# Designing a minibinder against a MoaD/ThiS family protein

The target is a bacterial MoaD/ThiS family protein.

Target sequence: MSVIKVSCKYFTTVLGATKKDGEIVEFQPGKTVQEFLDFMSAKYGDGFSRNIYAEGTMRGEKFRTPNIYLNKRRIQWVQDFPKGVQTIVGDGDEFWFGLIVGGGSF

Starting binder sequence: PPNLPFTLEFSPVRDDEGRARFRYVVRDKETGEVVEIPIPIASVSMKISEDERYEIAQSIYDRYLKR

The two are predicted to dock like this:
Amino acid sequence: MSVIKVSCKYFTTVLGATKKDGEIVEFQPGKTVQEFLDFMSAKYGDGFSRNIYAEGTMRGEKFRTPNIYLNKRRIQWVQDFPKGVQTIVGDGDEFWFGLIVGGGSF
Amino acid sequence: PPNLPFTLEFSPVRDDEGRARFRYVVRDKETGEVVEIPIPIASVSMKISEDERYEIAQSIYDRYLKR
Repeated sequence: MSVIKVSCKYFTTVLGATKKDGEIVEFQPGKTVQEFLDFMSAKYGDGFSRNIYAEGTMRGEKFRTPNIYLNKRRIQWVQDFPKGVQTIVGDGDEFWFGLIVGGGSF
Repeated sequence: PPNLPFTLEFSPVRDDEGRARFRYVVRDKETGEVVEIPIPIASVSMKISEDERYEIAQSIYDRYLKR
């Protein structure tokens, strides 16, 4: 089974959970961004997952939405990622976790 | 704001751990459905233009409310 290599960069409070500013992570091909986030959350625990999601409410129910960049673009931006976290992760993809810019990272 | 399909209620806040957030409350004018997202920021005193607030609110509307 081949593997892909995914670059990760960690900023702000996410640095506290990872204890490093970046790494190359091996992952399975054909997996979604959500699956990669779940893998990383399992790897680094609740300190990581609490800092990569914004937790709000939607239609009166609690929900969370990722605060991440993929290849220098915000994952939640519909024009760049029509499928959002269902986007397939590719070899050489680069994730930024916890970057805070101007009006927030959303 | 012009005739948008949503309304925006925006405020700087702190979460339960004292961390600074911009709270975006986006309401679909047609359905009345609401999404609330507290987006991380460096400080509650950060400035953000009205145009930027509405760009972010539009992104929230497009992802979570727009059909």

All structures and binding effects described here are computational predictions, not experimental measurements.

## The binder's loops, third strand and helix

The first candidate carries the binder mutations E17->D and S59->D. E17, in a loop, forms a salt bridge with target R50, while S59, on the helix, rests against target W77. The pair is predicted to be very harmful. D59 still meets target W77, but D17 finds no steady partner, perhaps because aspartate is shorter than glutamate. Binder I39, I56 and I60 also lose their packing against target F106. The starting design remains the incumbent, the best design so far.

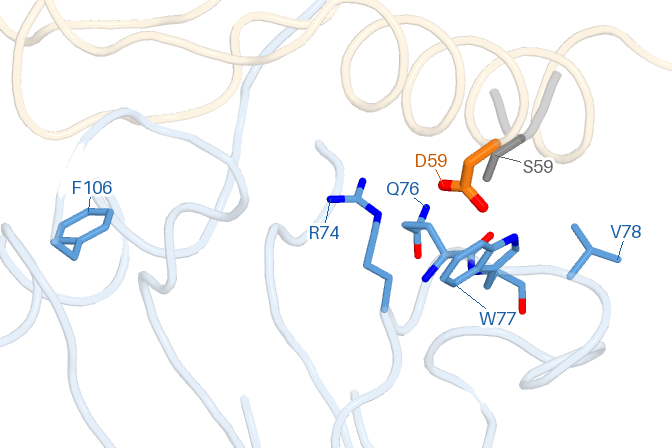
Binder S59->D near target R74, W77 and F106, with the old side chain in gray, the new one in orange and target residues in blue. Throughout, dashed lines are the polar contacts of just the one model drawn; the text counts only contacts that most of the models share.

Next come P40->H, on the third strand, and I48->A, in a loop. P40 only grazes target N67 and I100, and I48 grazes target G103. This candidate scores far below the incumbent and cannot be placed reliably on the target. Such light contacts do not explain so large a drop.

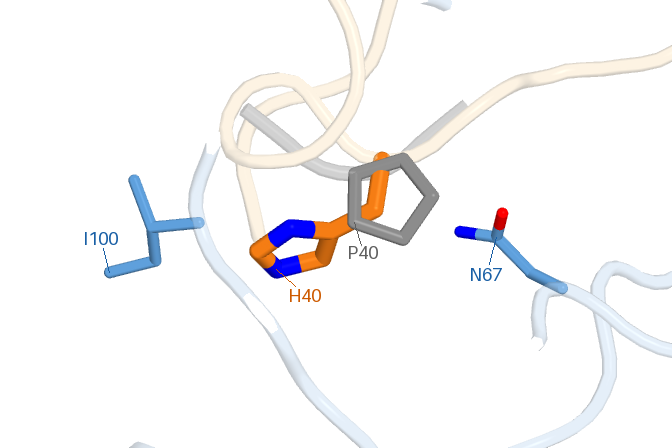
Binder P40->H beside target N67 and I100.

V34->I and E36->M both alter the third strand, where V34 and E36 make backbone hydrogen bonds to the backbones of target R59 and T57, respectively. The calculation strongly disfavors the pair, and no clear binding arrangement emerges. Isoleucine and methionine could in principle make the same backbone bonds, so the cause is unclear.

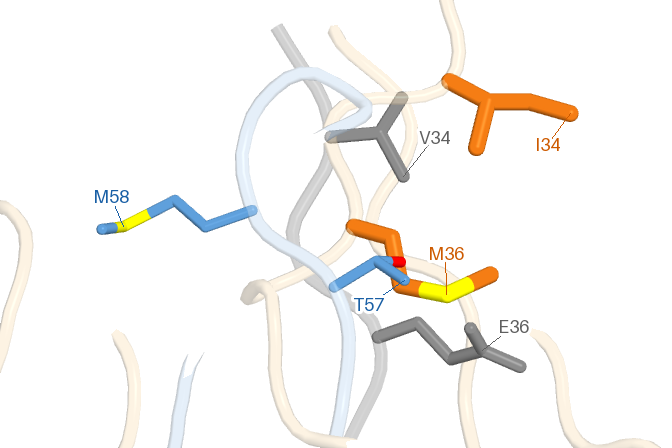
Binder V34->I and E36->M, overlaid on the earlier design's pose, near target T57 and M58.

I39->Q, on the third strand, and I56->L, on the helix, replace two residues that lie against target F106. Together they are predicted to destabilize the complex greatly. The binder's position becomes uncertain. A polar glutamine or a differently branched leucine may fit this hydrophobic cluster poorly, but their effects cannot be separated.

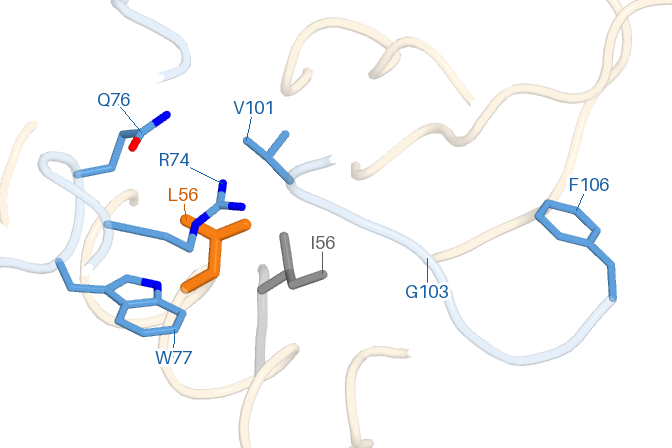
Binder I56->L among target R74, W77, V101 and F106.

## Binder position 63 and sites outside the helix

Another candidate combines E17->R with R63->Q. Binder E17 pairs with target R50. Binder R63 reaches from the helix to hydrogen-bond with the backbone of target I75, Q76, F81 and P82, and lies against target Q76 and V78. The result scores far below the incumbent, with no dependable pose. Reversing the charge at position 17 could repel target R50, and glutamine has less reach than arginine, though neither effect is isolated.

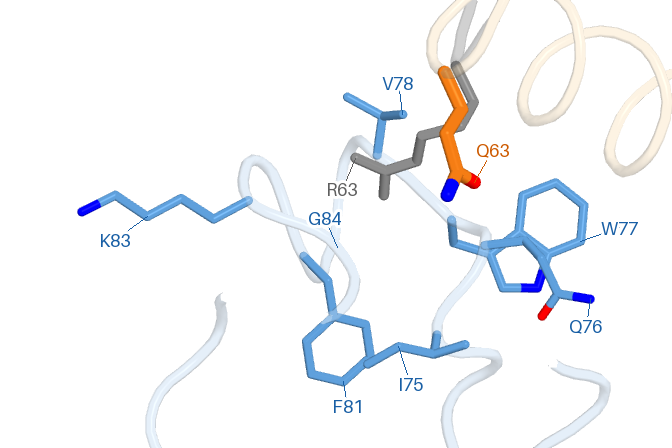
Binder R63->Q near target I75, Q76, V78 and F81.

I37->M and R63->K are chemically conservative mutations. I37, on the third strand, nestles against target F63, T65 and F106, while R63 bonds to the target loop around Q76. The combination is predicted to be very harmful, and the new contacts cannot be assigned. Keeping hydrophobicity and charge is apparently not enough here, so side-chain shape may matter at one or both sites.

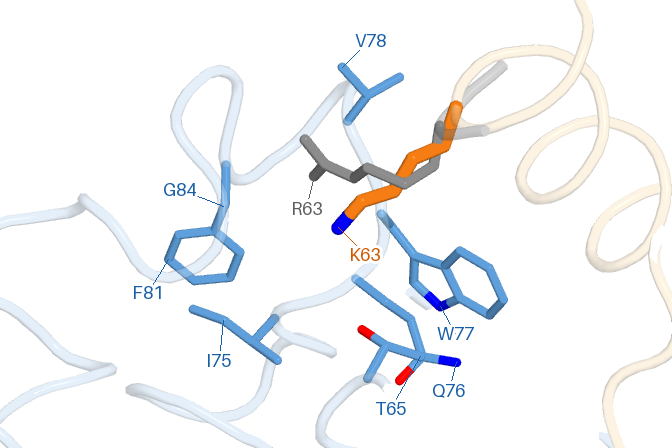
Binder R63->K near target T65, I75, Q76 and F81.

With V35->I and R63->M, the mutations fall on a strand residue touching target M58 and F63 and on the same loop-binding arginine. This candidate is strongly disfavored by the calculation, which finds no convincing placement for it. Methionine cannot donate arginine's hydrogen bonds, and isoleucine may crowd its neighbors. Either could contribute.

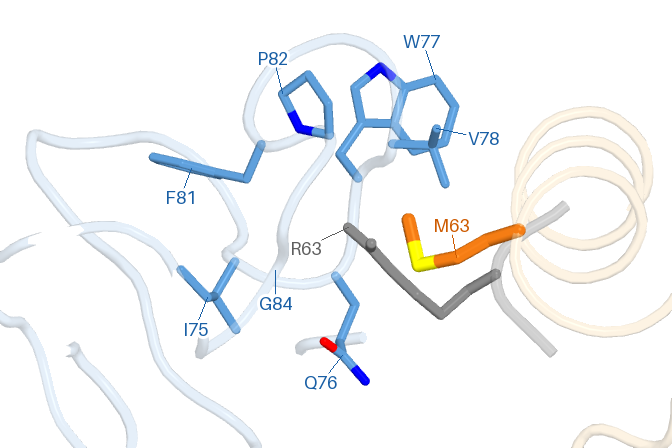
Binder R63->M, overlaid on the earlier design's pose, near target I75, Q76, F81 and P82.

E17->S and I48->S put serine at two loop positions, one salt-bridged to target R50 and the other just brushing target G103. The candidate scores below the incumbent. Neither serine holds a steady contact with the target. The missing salt bridge is a plausible cost, although the loss of the isoleucine may also count.

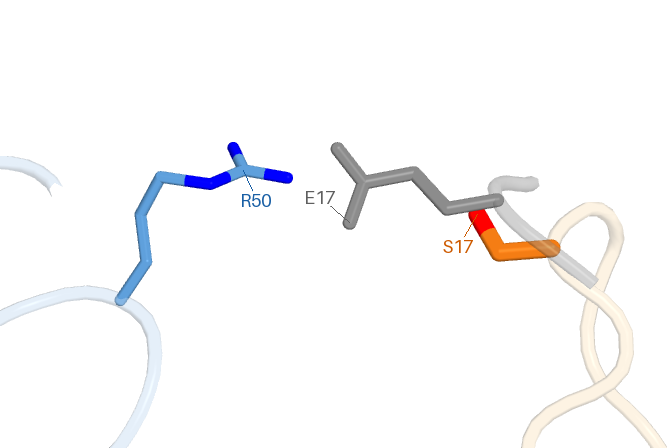
Binder E17->S beside target R50.

I39->F enlarges a strand residue that meets target F106, and R63->S shortens the residue bonded to the target loop around Q76. The pair is predicted to destabilize the complex severely. No trustworthy pose remains to show whether the added bulk, the shorter side chain or both are responsible. The starting design is still the incumbent.

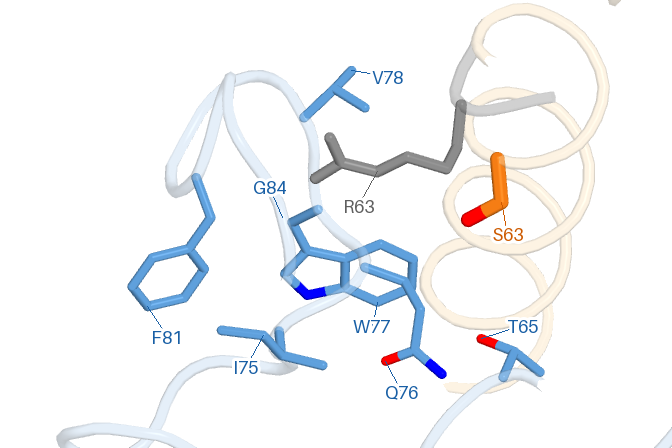
Binder R63->S near target I75, Q76, V78 and F81.

## The strand pairing and its surroundings

P38->L changes a third-strand proline that rests on target E55, and I41->V trims a loop residue in light contact with target I100 and G104. This candidate is favored by the calculation and becomes the incumbent, so both mutations carry forward. L38 makes a backbone-to-backbone hydrogen bond with target E55, while V41 grazes target I100.

Proline lacks a backbone NH, so replacing it may let the binder and target strands pair more fully, although I41->V could share the credit. The gain comes despite losses elsewhere: binder V34 and Y64 give up hydrogen bonds to target R59, and Y64 leaves target M58.

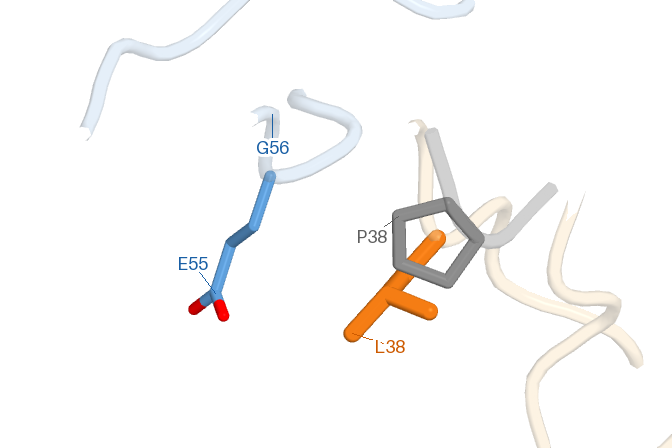
Binder P38->L beside target E55 and G56.

On this new background, E36->S and R63->E alter the strand residue paired with target T57 and the arginine bonded to the target loop around Q76. They are predicted to be harmful. S36 keeps the backbone bond, while E63 hydrogen-bonds to target T65 and still touches target Q76. The binder shifts, gaining some contacts, but its Y64 parts from target F63 and T65. That loss, along with the lost bonds to the loop backbone, may outweigh the gains.

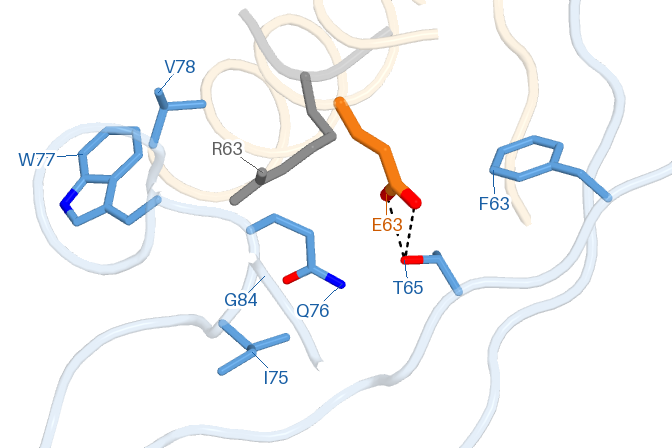
Binder R63->E near target F63, T65 and Q76.

E36->D shortens the residue paired with target T57, and S59->A removes a hydroxyl beside target W77. The pair is predicted to be harmless but brings no clear gain, so the incumbent stays. D36 preserves the backbone bond, which needs no particular side chain, and A59 touches target W77 and F106. Binder V34 regains its bond to target R59 and binder Y24 bonds to target G103, showing that added contacts need not improve a prediction.

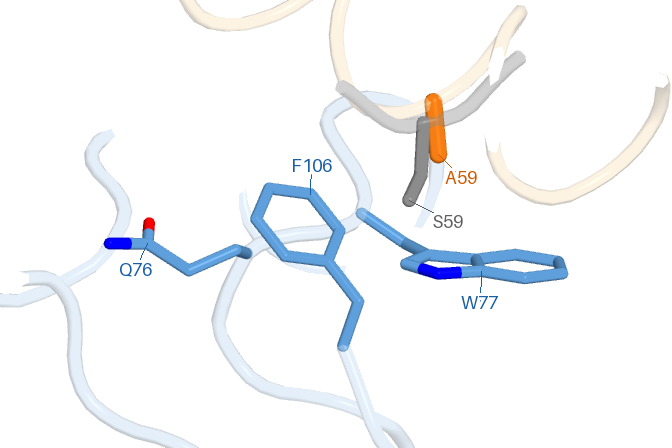
Binder S59->A near target Q76, W77 and F106.

E36->D appears again, now with A20->P. E36 pairs with target T57, whereas A20, on the second strand, has no lasting target contact. This combination scores below the incumbent. D36 keeps its bond and P20 stays clear of the target. Binder I37 and P40 gain packing, but binder R63 loses its bond to target P82. Since D36 is tolerated alongside A59, suspicion falls on the proline, which may disturb the binder's own sheet.

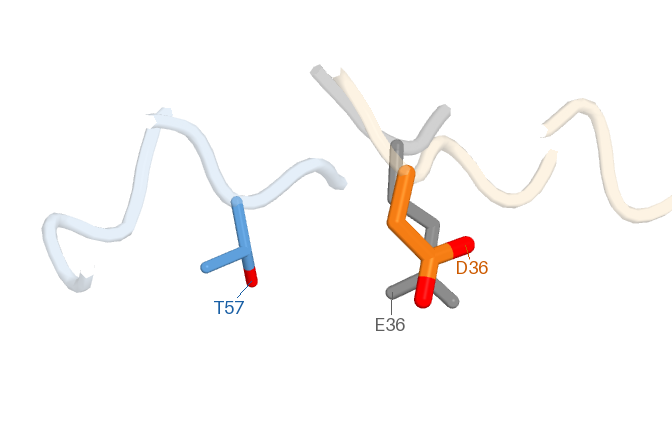
Binder E36->D beside target T57.

E33->R reverses the charge of a third-strand residue salt-bridged to target R59, and I48->M changes a loop residue that has no steady partner in the incumbent. The calculation neither favors nor disfavors the candidate, and it is not kept. R33 puts a positive charge near target R59, while M48 settles against target G102 and G103. Added packing may offset the repulsion, or both effects may be small.

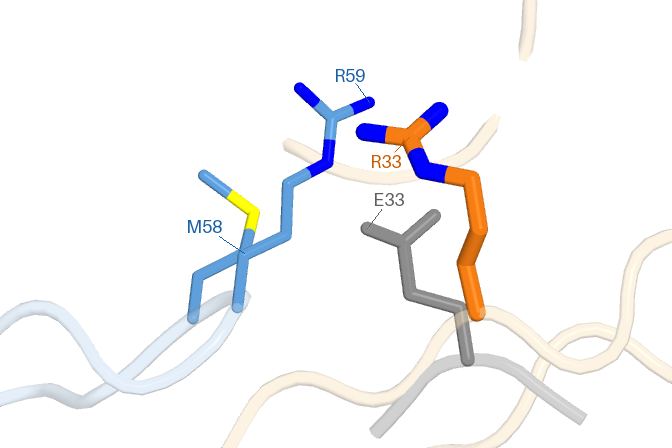
Binder E33->R near target M58 and R59.

## The binder's second strand and helix

R19->Q replaces a second-strand arginine close to the like charge of target R50, and R63->Q replaces the arginine bonded to the target loop around Q76. The candidate scores about level with the incumbent, which stays. Q63 only skims that loop, but Q19 hydrogen-bonds to target N51, and binder R21 bonds to the backbone of target R50. These gains and the relief of repulsion may compensate. In this setting, binder R63 is replaceable.

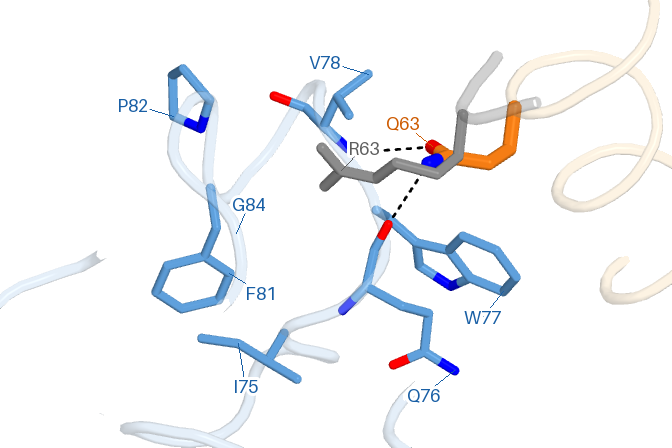
Binder R63->Q near target Q76, W77 and V78.

R21->K alters a second-strand residue that brushes target R50, and S59->D alters the helix residue against target W77. The pair is predicted to stabilize the complex, and both mutations enter the new incumbent. K21 has no steady target contact, while D59 stays against target W77 and forms a salt bridge with target R74. Binder I56 also meets target R74, and binder P40 meets target N51, though binder D62 leaves target V78.

The salt bridge is the likeliest benefit, but it is not isolated. S59->D is also part of the strongly disfavored first candidate, so the accompanying mutation or the background evidently matters.

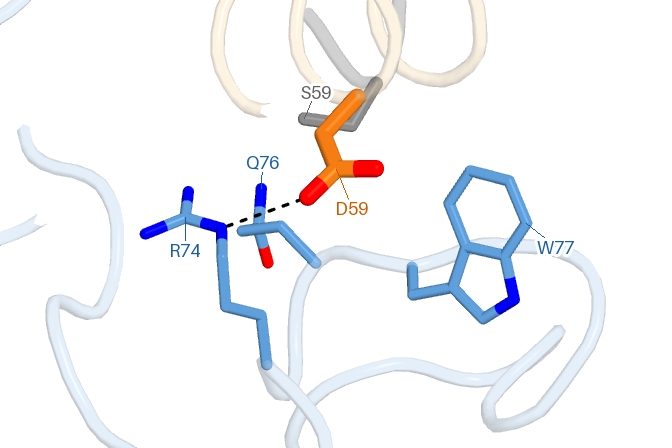
Binder S59->D near target R74, Q76 and W77.

## The end of the third strand, the adjoining loop and the helix

P40->A is now paired with R63->S. In the incumbent, P40 rests on target N51 and A54, and R63 bonds to the backbone of target I75, Q76 and F81. The mutations are predicted to be very harmful. Both smaller residues make only glancing contacts, the binder moves, and its Y64 loses a hydrogen bond to target Q76. Shrinking two separate supports at once probably unseats the interface.

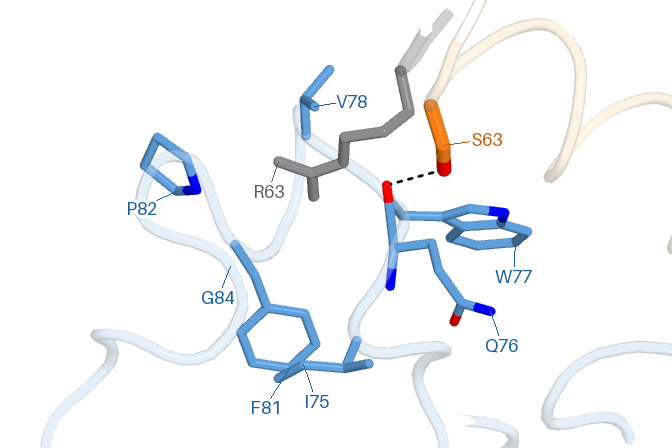
Binder R63->S near target I75, Q76, W77 and F81.

A42->V enlarges a loop residue that lightly touches target T12, T13 and I100, while R63->S again removes the arginine bonded to the target backbone. The calculation disfavors this candidate. V42 fits against target T12 and T13, but S63 hardly reaches target Q76, and binder I37, P40 and I56 each lose some packing. The valine's new contacts seem too little to cover these losses.

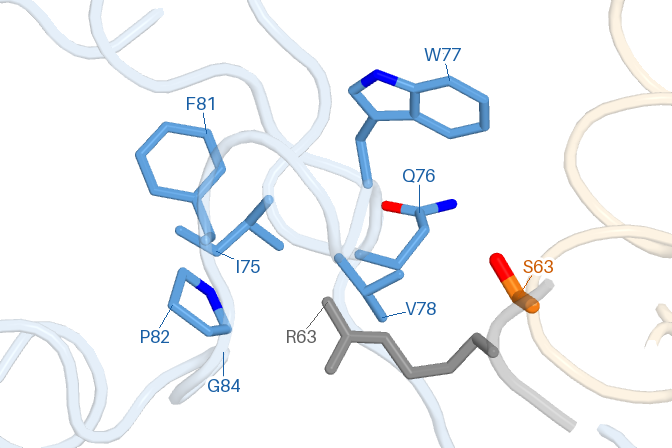
Binder R63->S beside the target loop containing I75, Q76, V78 and F81.

A42->Q and R63->E revisit the same sites, one grazing target T12, T13 and I100 and the other bonded to the target loop around Q76. This pair scores far below the incumbent. Q42 lies against target T12 and E63 forms a salt bridge with target R74, but the bonds to the loop backbone are gone, and binder I37, P40 and I56 again lose packing. Glutamate cannot donate hydrogen bonds as arginine does, and it may compete with binder D59 for target R74.

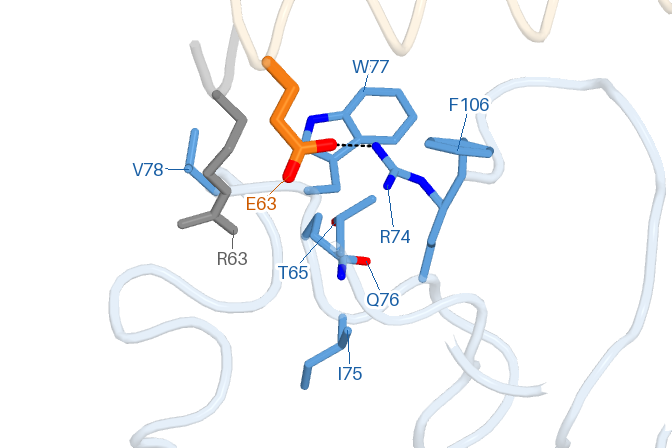
Binder R63->E near target R74, I75 and Q76.

## The interface as a whole

The best design overall carries R21->K, P38->L, I41->V and S59->D. It scores far above the starting design, and its interface is predicted with confidence.

Final binder sequence: PPNLPFTLEFSPVRDDEGRAKFRYVVRDKETGEVVEILIPVASVSMKISEDERYEIAQDIYDRYLKR

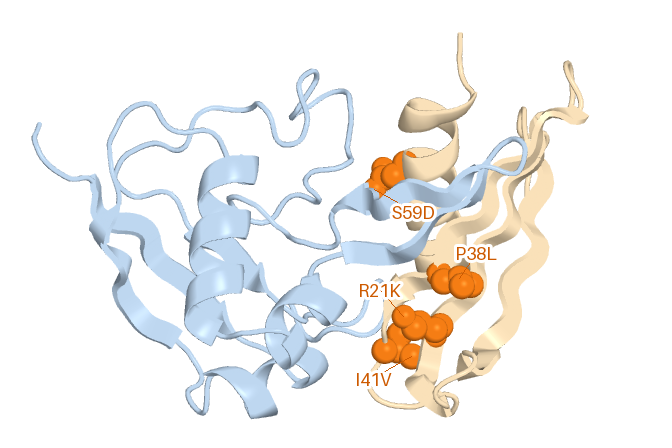
The final complex, with the target in pale blue, the binder in pale orange and side chains that differ from the start as orange spheres.

The predictions favor a binder strand that pairs backbone to backbone with target E55 and T57. Binder position 38 appears better served by a residue with a backbone NH, such as leucine, than by proline, while position 36 keeps its bond as glutamate, aspartate or serine. Nonpolar binder side chains flank this pairing: V35 covers target M58 and F63, I37 covers target F63 and T65, and P40 meets target N51 and A54.

On the binder helix, the favored arrangement has hydrophobic I56 against target R74 and V101, acidic D59 beside target R74 and W77, and Y64 packing on target F63 while hydrogen-bonding to target T65 and Q76. Arginine at binder position 63 supplies a long hydrogen-bond donor to the target's loop backbone. Every candidate replacing it is disfavored except the one combining R63->Q with R19->Q.

The predictions argue against short or acidic residues at binder position 63, proline at position 20, and changes that loosen the nonpolar packing. Because the mutations come in pairs, each of these preferences is an inference about the individual position.